Q: The target is an LLM class flavin-dependent oxidoreductase from Actinomycetes, with this sequence: MRPATGPVKLGVSLGLWQDRPAGEALLTARAADELGYGELWVGEMATYDAFALATAVGLATGRIGLTVGPLAVAVRDPMMIAMGVASVSDLVGRPVNVAVGTSSPLVVEDWHGRSRARAATALREAVRALRPLLDGG

The starting design is an 81-residue minibinder: NLDFAFIGGDFFVLITNRRDYTIEVEVYDKEKKEYYLVRTFKNSELLNVEVFSSDDYSIVIVAILIEDEDGNKEIVIMRLR

Structure prediction before any mutation:
């Protein structure tokens, strides 16, 4: 049996290509889990809702870790991010990590019609709000 | 400019790319409820971030892709825990 304290694990990123079927992400997730990769990163841009895809791939896999993100804090507010993370974790039965970011002007301004002003400050404030929400607080 | 944060287990990292082209890498101390600055890169733009860790986050490695003012790209690998 391989020791559970192995070194740093490799990850696989999913869900980035707009013109590819969701079924490919499921196949990749199963392969990554079977091959012993440590983490699936389930991000979003203009493809699939990250929580929906994360739930699907989490249910299709057995042991691989799950990180949802990067999620744009200008697009998803901290309470909704925390609810999404908690929902995926509960449904899948495994812990779910989260990554957040400021994203790009294309996504935030052009696609969502939101402001990217003071992006670094907004990110810092969002992370501070997220911590107690993720802890149940 | 790209800004990024990862929250996994009790580990938080925040990486911001300020308008003056400074990249700051900060780690959150849960007990003090504050960020510590661990690295700074000047005259740089943050292009990408990858996070690698052990299962319990006793080891956390962050790799960043940065671009300098001359357009040269560099991968910097940092052990943050």
């Amino acid at each position: 049996m391989r020791p559970a304290t192995g070194p740093v694990k490799l990850g696989v990123s999913l869900g980035l290509w707009q013109d590819r079927p969701a079924g490919e992400a499921l196949l990749t997730a199963r392969a990554a889990d079977e091959l012993g990769y440590g983490e699936l990163w389930v991000g979003e841009m203009a493809t699939y809702d990250a929580f929906a895809l994360a739930t699907a791939v989490g249910l299709a896999t057995g042991r691989i870790g799950l990180t949802v993100g990067p999620l744009a804090v200008a697009v998803r507010d901290p309470m909704m991010i925390a609810m999404g993370v908690a929902s995926v974790s509960d449904l899948v039965g495994r812990p779910v990590n989260v990554a957040v970011g400021t994203s790009s002007p294309l996504v935030v301004e052009d696609w969502h019609g939101r402001s990217r002003a003071r992006a670094a400050t907004a990110l810092r404030e969002a992370v501070r709000a997220l911590r107690p929400l993720l802890d149940g607080g | 400019n790209l800004d990024f944060a990862f929250i996994g287990g009790d580990f938080f990292v925040l990486i911001t790319n300020r308008r003056d082209y400074t990249i700051e890498v900060e780690v959150y101390d849960k007990e003090k409820k504050e960020y510590y600055l661990v690295r700074t890169f000047k005259n740089s733009e943050l292009l990408n971030v990858e996070v690698f860790s052990s299962d319990d986050y006793s080891i956390v490695i962050v790799a960043i892709l940065i671009e300098d003012e001359d357009g040269n790209k560099e991968i910097v690998i940092m052990r943050l825990r």

Where do the two meet?

A: The binder's first strand pairs with the target backbone at V98 and V100, and its fifth strand pairs with target K9. Binder side chains rest on target V8, W41, T67 and N97, and on a helical surface running from A120 to D135. These complexes are models, and every binding outcome is predicted from them rather than measured.

Q: Each round makes a substitution in the parent sequence, the best binder so far. The first is F6L. In the first strand, F6 lies against target W41, T67 and N97. What does leucine do?

A: Predicted binding is reduced, and the parent sequence stays. The variant has no reliable modeled placement, so its contacts are unknown. Leucine probably covers this patch less well than a broad aromatic ring.

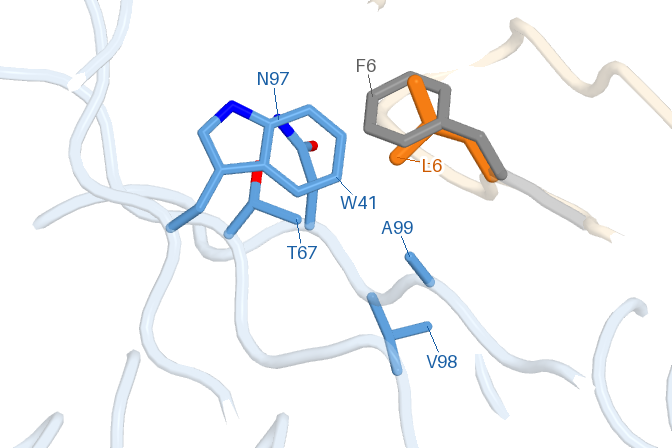
F6L near target W41, T67 and N97, with the old side chain gray, the new one orange and target residues blue. Only one of the repeated predictions is pictured each time, with dashes for its possible hydrogen bonds; some don't hold up in repeat predictions, and the text doesn't count them.

Q: What about F6D, replacing the same ring beside target W41, T67 and N97?

A: It is also predicted to bind worse, and cannot be placed with confidence. Aspartate removes the ring and likely puts a charge where water has trouble reaching it. F6 stays.

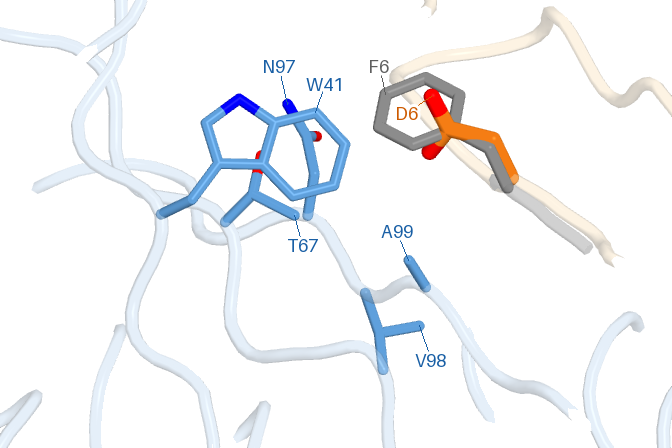
F6D with target W41, T67 and N97.

Q: Binder Y57, in a loop, hydrogen-bonds to target N97. How does Y57H fare?

A: Predicted binding is essentially unchanged, so tyrosine is kept. Histidine also hydrogen-bonds to N97, which suggests that either polar ring can fill this role.

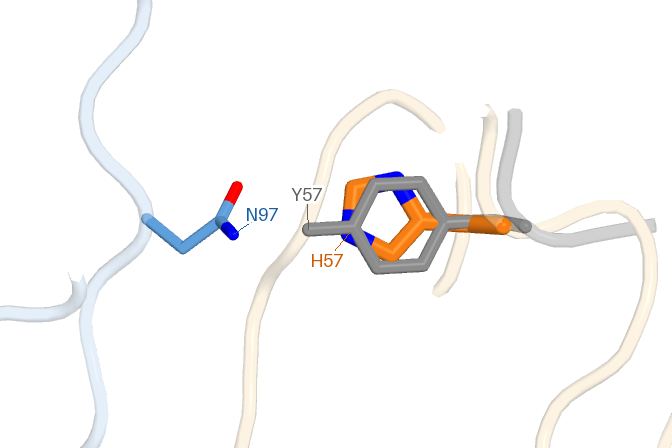
Y57H beside target N97.

Q: A5, in the binder's first strand, makes a backbone hydrogen bond with target V100. What happens with A5V?

A: It is predicted to impair binding and is set aside. No dependable complex emerges. The bond itself needs no particular side chain, but target L123 and V127 are nearby, so valine's extra methyl groups may crowd them and push the paired strands apart.

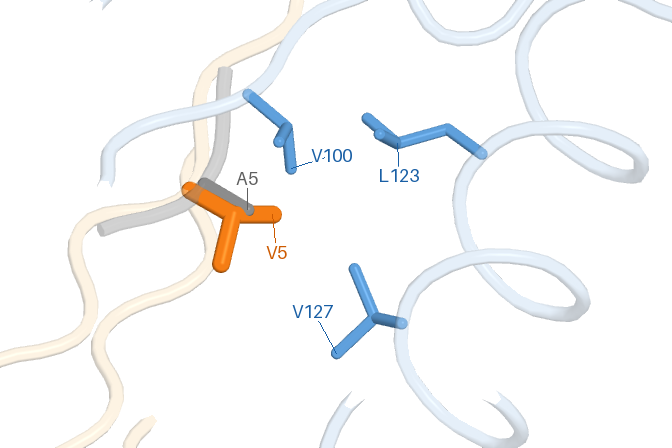
A5V with target V100, L123 and V127.

Q: Binder loop residue D3 hydrogen-bonds to target T102 through both backbone and side chain, and rests against T102 and A120. What does D3N change?

A: It performs about the same in silico, and D3 stays. Asparagine keeps all those contacts, while binder Y35 gains one with target V127. The negative charge appears dispensable here.

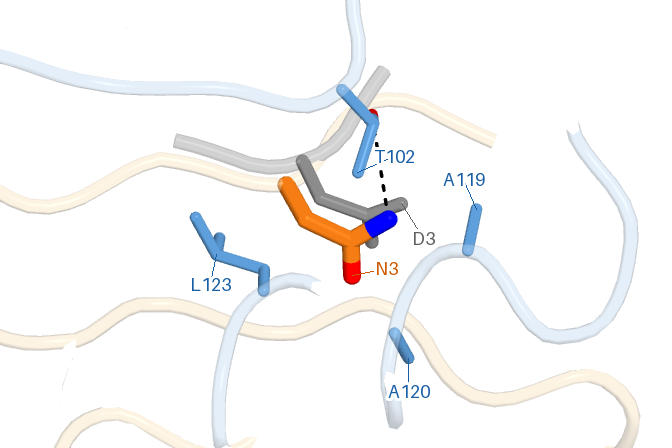
D3N near target T102 and A120.

Q: And A5Y, at the alanine that pairs with target V100?

A: This variant underperforms in silico and is dropped. Its position on the target is uncertain, but a tyrosine ring plausibly needs more room than there is between the paired strands and the target helix.

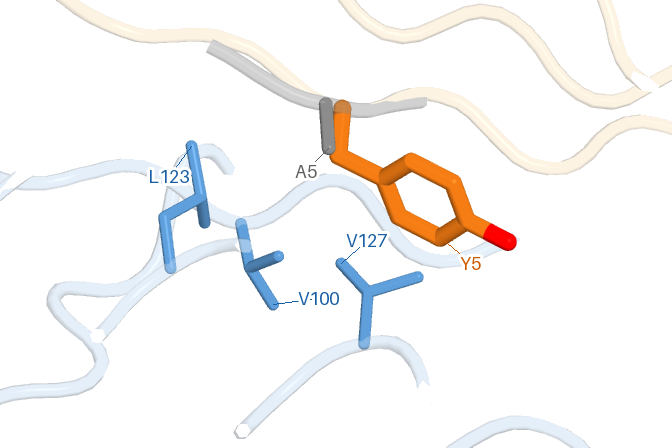
A5Y with target V100, L123 and V127.

Q: In the binder's fifth strand, F52 leans on target V8. How does F52L compare?

A: Predicted binding is about level, so F52 remains. Leucine only grazes target V8, K9, L10 and G11. Since looser contact costs so little, the ring probably contributes little here.

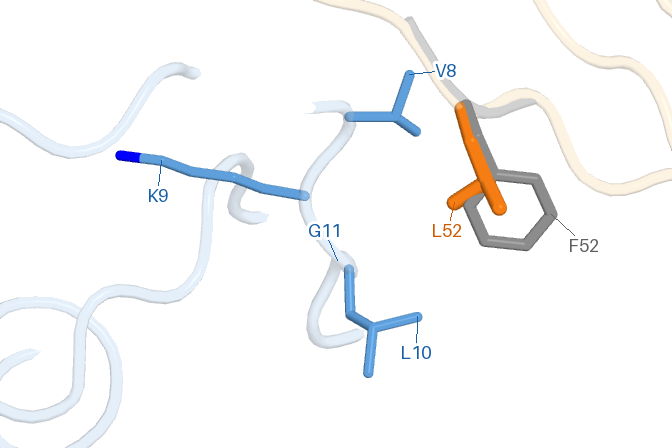
F52L alongside target V8, K9, L10 and G11.

Q: What does A5F do to the position bonded to target V100?

A: It is predicted to diminish binding, and alanine is retained. The model cannot settle on a bound arrangement. Phenylalanine lacks tyrosine's hydroxyl, so bulk looks like the problem they share.

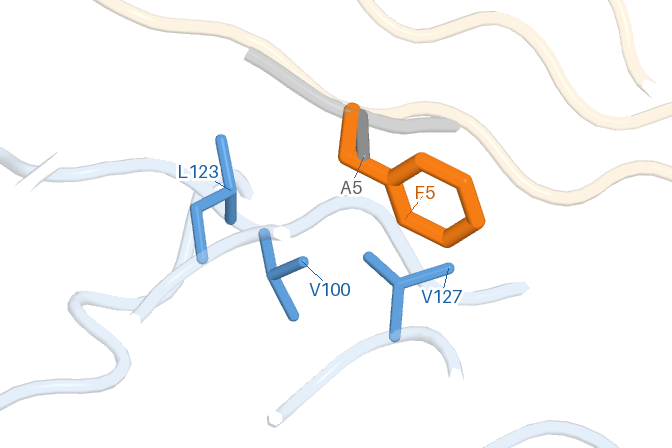
A5F with target V100, L123 and V127.

Q: Further along the first strand, I7 pairs with the backbone of target V98 and nestles against V98, L130 and L134. What about I7D?

A: Predicted binding is reduced, so I7 stays. There is no trustworthy placement to inspect. Those target side chains are nonpolar, and aspartate would likely shed water on entering the patch without finding a partner for its charge.

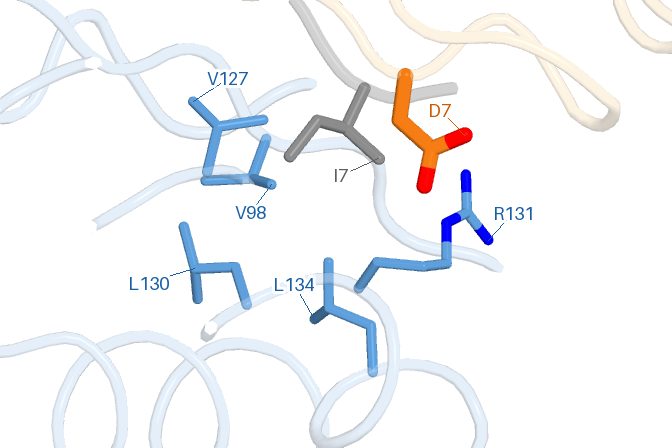
I7D laid onto the earlier design's pose, with target V98, L130 and L134.

Q: A5M puts a flexible side chain on the residue paired with target V100. What is the result?

A: It is predicted to bind worse and is not kept. The complex is again uncertain. Flexibility apparently cannot make up for size, as branched, aromatic and flexible replacements all trail alanine.

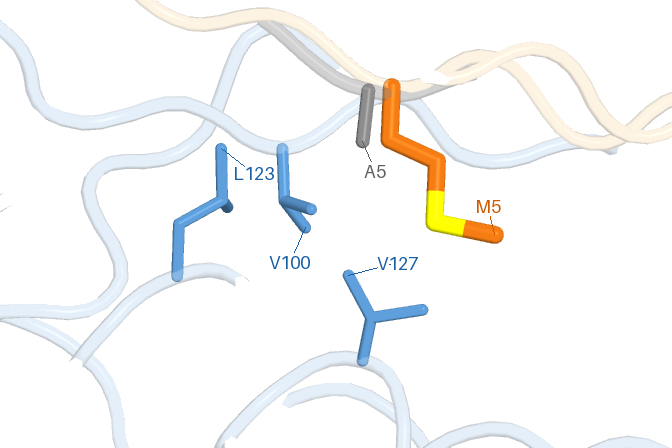
A5M with target V100, L123 and V127.

Q: G8, in the loop after the binder's first strand, only brushes target N97. What does G8T do?

A: Predicted binding is improved, and G8T enters the parent sequence. Threonine lies against N97 and hydrogen-bonds to it. Binder Y57 also settles against target E39 and N97, adding a hydrogen bond to E39. A short polar side chain seems to draw this polar patch together.

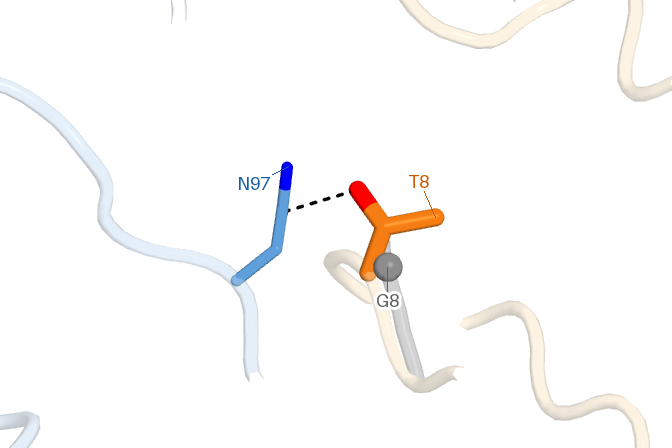
G8T beside target N97.

Q: Binder loop residue K30 forms a salt bridge with target D135 in the starting design, but has no steady target contact in this parent sequence. How does K30R fare?

A: It is predicted to impair binding severely, so lysine stays. The variant has no reliable placement, and the contacts do not explain such a large loss from a substitution that preserves the charge.

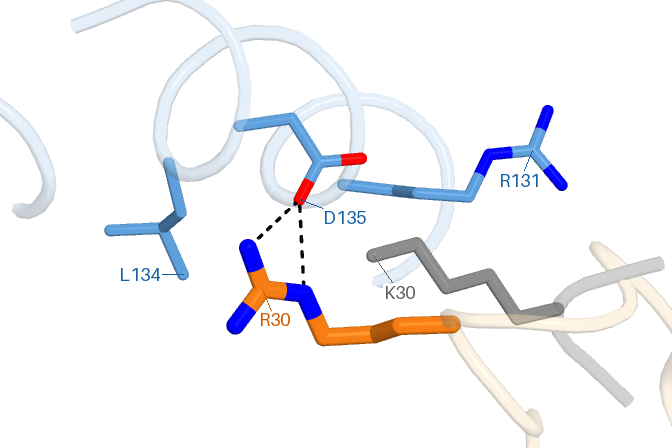
K30R near target R131, L134 and D135.

Q: Binder T8 touches and hydrogen-bonds to target N97. What happens with T8Y?

A: It underperforms the parent sequence in silico, and T8 is kept. Tyrosine touches target W41 and N97 but loses the hydrogen bond. Binder F4 leaves target W41 and A99, binder F6 trades target T67 for A99, and binder F12 gains target V127. The large ring may both cost a polar contact and disturb its neighbors.

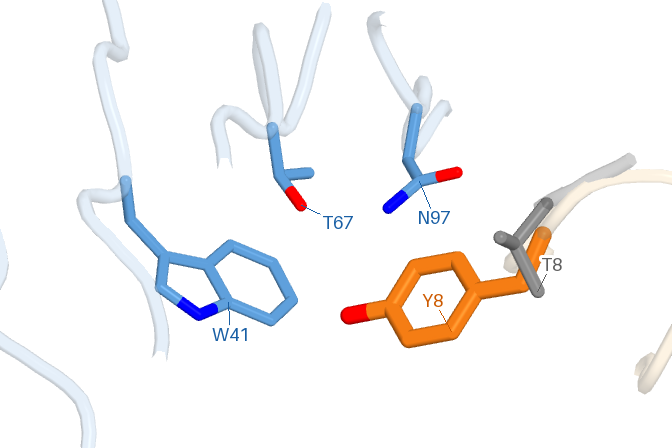
T8Y with target W41, T67 and N97.

Q: What about D3T, where the aspartate bonds to target T102 and touches A120?

A: Predicted binding is sharply reduced, so D3 remains. No convincing complex forms in the model. Since asparagine is tolerated, lost charge is an unlikely cause. Threonine branches right next to the backbone, which may hinder the loop's pairing with T102.

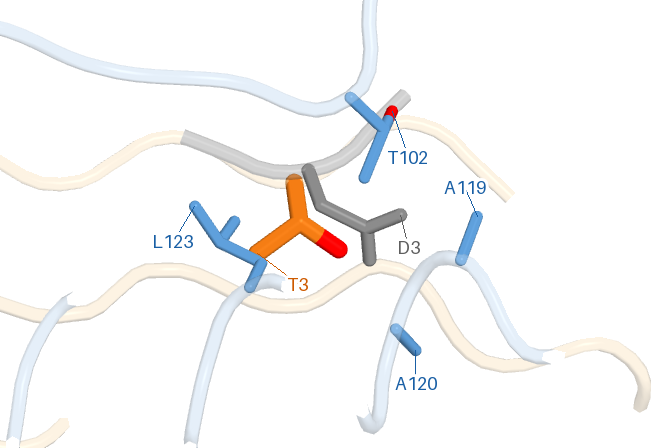
D3T near target T102 and A120.

Q: V51, in the binder's fifth strand, sits against target W41. How does V51L do?

A: It is predicted to diminish binding, and valine stays. Leucine still reaches W41, and binder G9 gains a backbone hydrogen bond to target N97. However, binder F4 loses target W41 and A99, while binder F6 shifts from target T67 to A99. T8Y shows the same rearrangement, suggesting that added bulk around W41 displaces the first strand's rings.

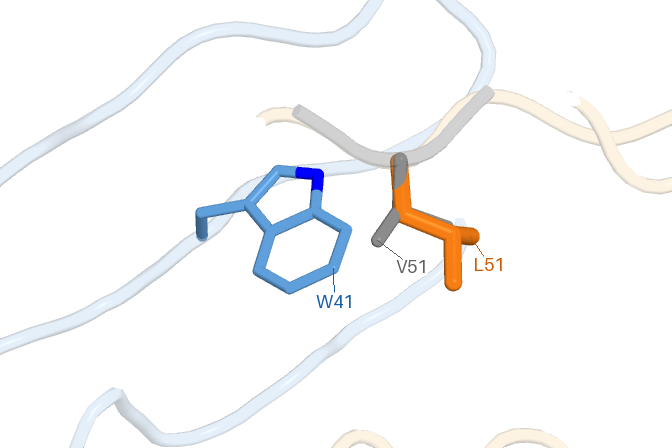
V51L beside target W41.

Q: In the binder's second strand, F12 rests on target R131. What does F12W do?

A: Predicted binding is more or less unchanged, and the substitution is not carried forward. Tryptophan spreads across target V127, R131 and L134, but binder I7 loses its contact with L134. The gain and loss may cancel.

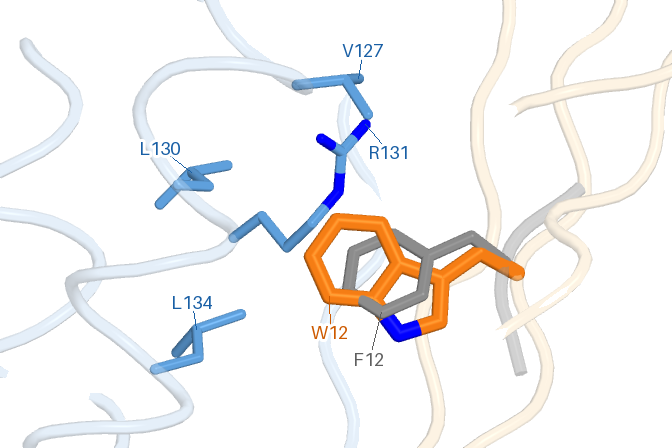
F12W with target V127, R131 and L134.

Q: And A5W, at the alanine whose backbone meets target V100?

A: It is predicted to bind far worse and is discarded. Its placement is unreliable, but the result for the largest side chain fits a space with room for little more than a methyl group.

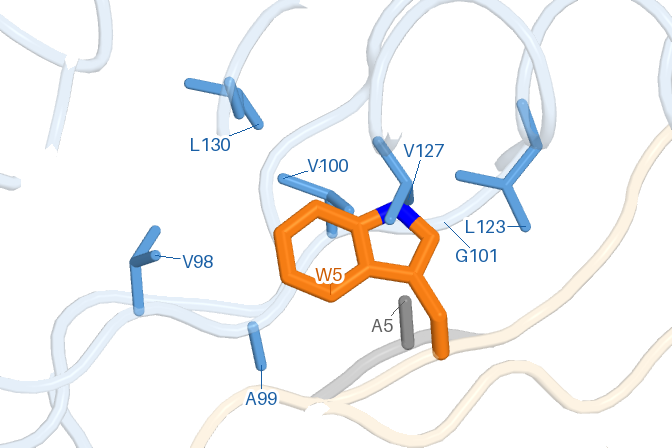
A5W laid onto the earlier design's pose, with target V100, L123, V127 and L130.

Q: D3S replaces the aspartate that contacts target T102 and A120. How does it compare?

A: It outperforms in silico, making the parent sequence D3S+G8T. Serine keeps the backbone hydrogen bonds with T102 but gives up the side-chain bond and the packing. Binder F12 gains target V127, and binder K30 regains its salt bridge with target D135. Hydrogen bonds from binder T8 to target N97 and binder Y28 to target R131 disappear.

That mixed exchange does not clearly explain the gain. Taken together, the variants suggest that position 3 mainly supplies backbone pairing, which a small, unbranched side chain may ease.

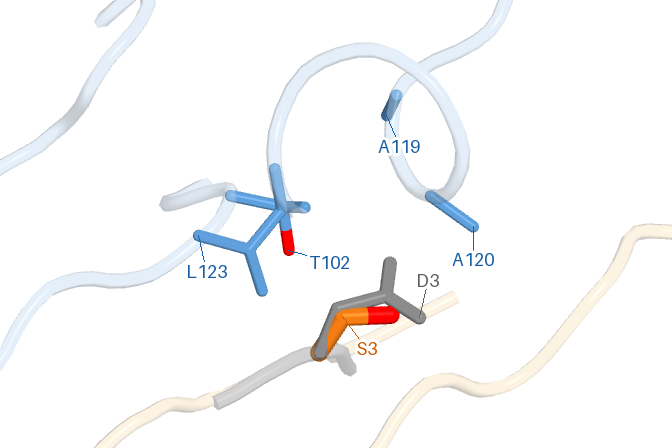
D3S near target T102 and A120.

Q: Binder F12 now lies against target V127. What happens with F12G?

A: It is predicted to boost binding greatly and joins the parent sequence. Glycine hardly reaches target R131, but the backbone of binder F11 now hydrogen-bonds to that arginine, and binder Y35 meets V127. Binder F4 loses target W41 and P70, and binder K30 no longer rests against target D135.

Removing the ring may let the neighboring loop approach R131, helped by glycine's backbone freedom. Phenylalanine and tryptophan could both obstruct that approach, which would fit their similar outcomes.

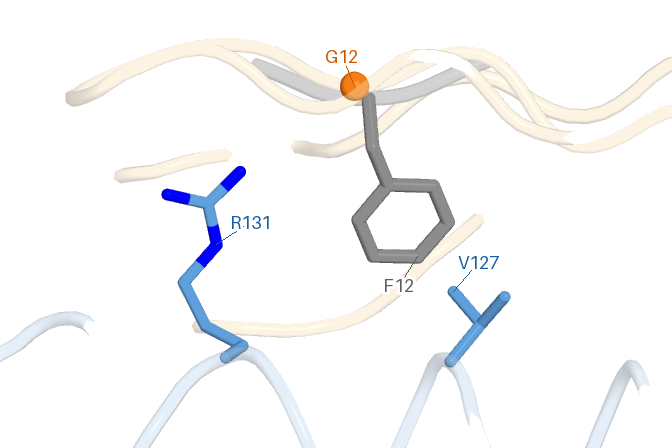
F12G with target V127 and R131.

Q: Which design ranks highest overall?

A: D3S+G8T+F12G, which is predicted to bind far better than the starting design and has a confidently modeled interface. Its sequence is: NLSFAFITGDFGVLITNRRDYTIEVEVYDKEKKEYYLVRTFKNSELLNVEVFSSDDYSIVIVAILIEDEDGNKEIVIMRLR

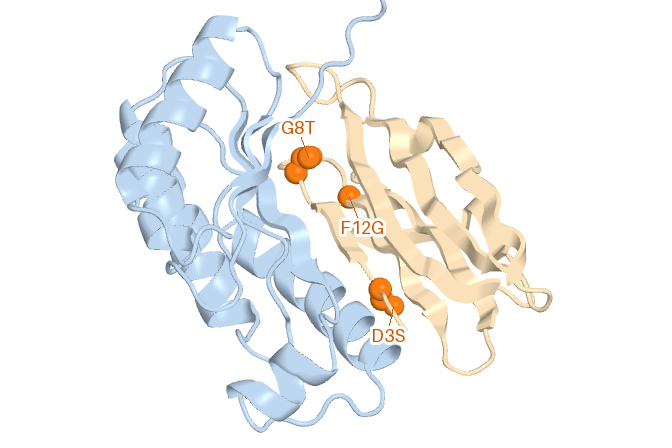
The whole final complex, with the target pale blue, the binder pale orange and the substitutions D3S+G8T+F12G marked by orange spheres.

Q: What does this target want from a binder?

A: The predictions favor backbone pairing from binder positions 3, 5 and 7 to target T102, V100 and V98, with side chains that allow a close approach. Of those tried, that means serine at 3, alanine at 5, phenylalanine at 6 against target W41, and nonpolar isoleucine at 7 against target V98, V127 and L130. They also favor compact, polar threonine at 8 beside target N97 and glycine at 12, with target R131 bonding to the binder backbone at 8, 9 and 11.

Around this core, the best model has binder V51 on target W41 and binder Y57 bonded to target E39 and N97. Binder S53 and D55 hold target K9, binder L14 lies on target L123 and R124, and binder E24 and E26 form salt bridges with R124, although no round tests these contacts with K9, L123 or R124.

Leucine at 52 and histidine at 57 appear tolerated. The predictions disfavor threonine at 3, larger residues at 5, loss of the ring at 6, aspartate at 6 or 7, arginine at 30, and extra bulk toward target W41 from 8 or 51.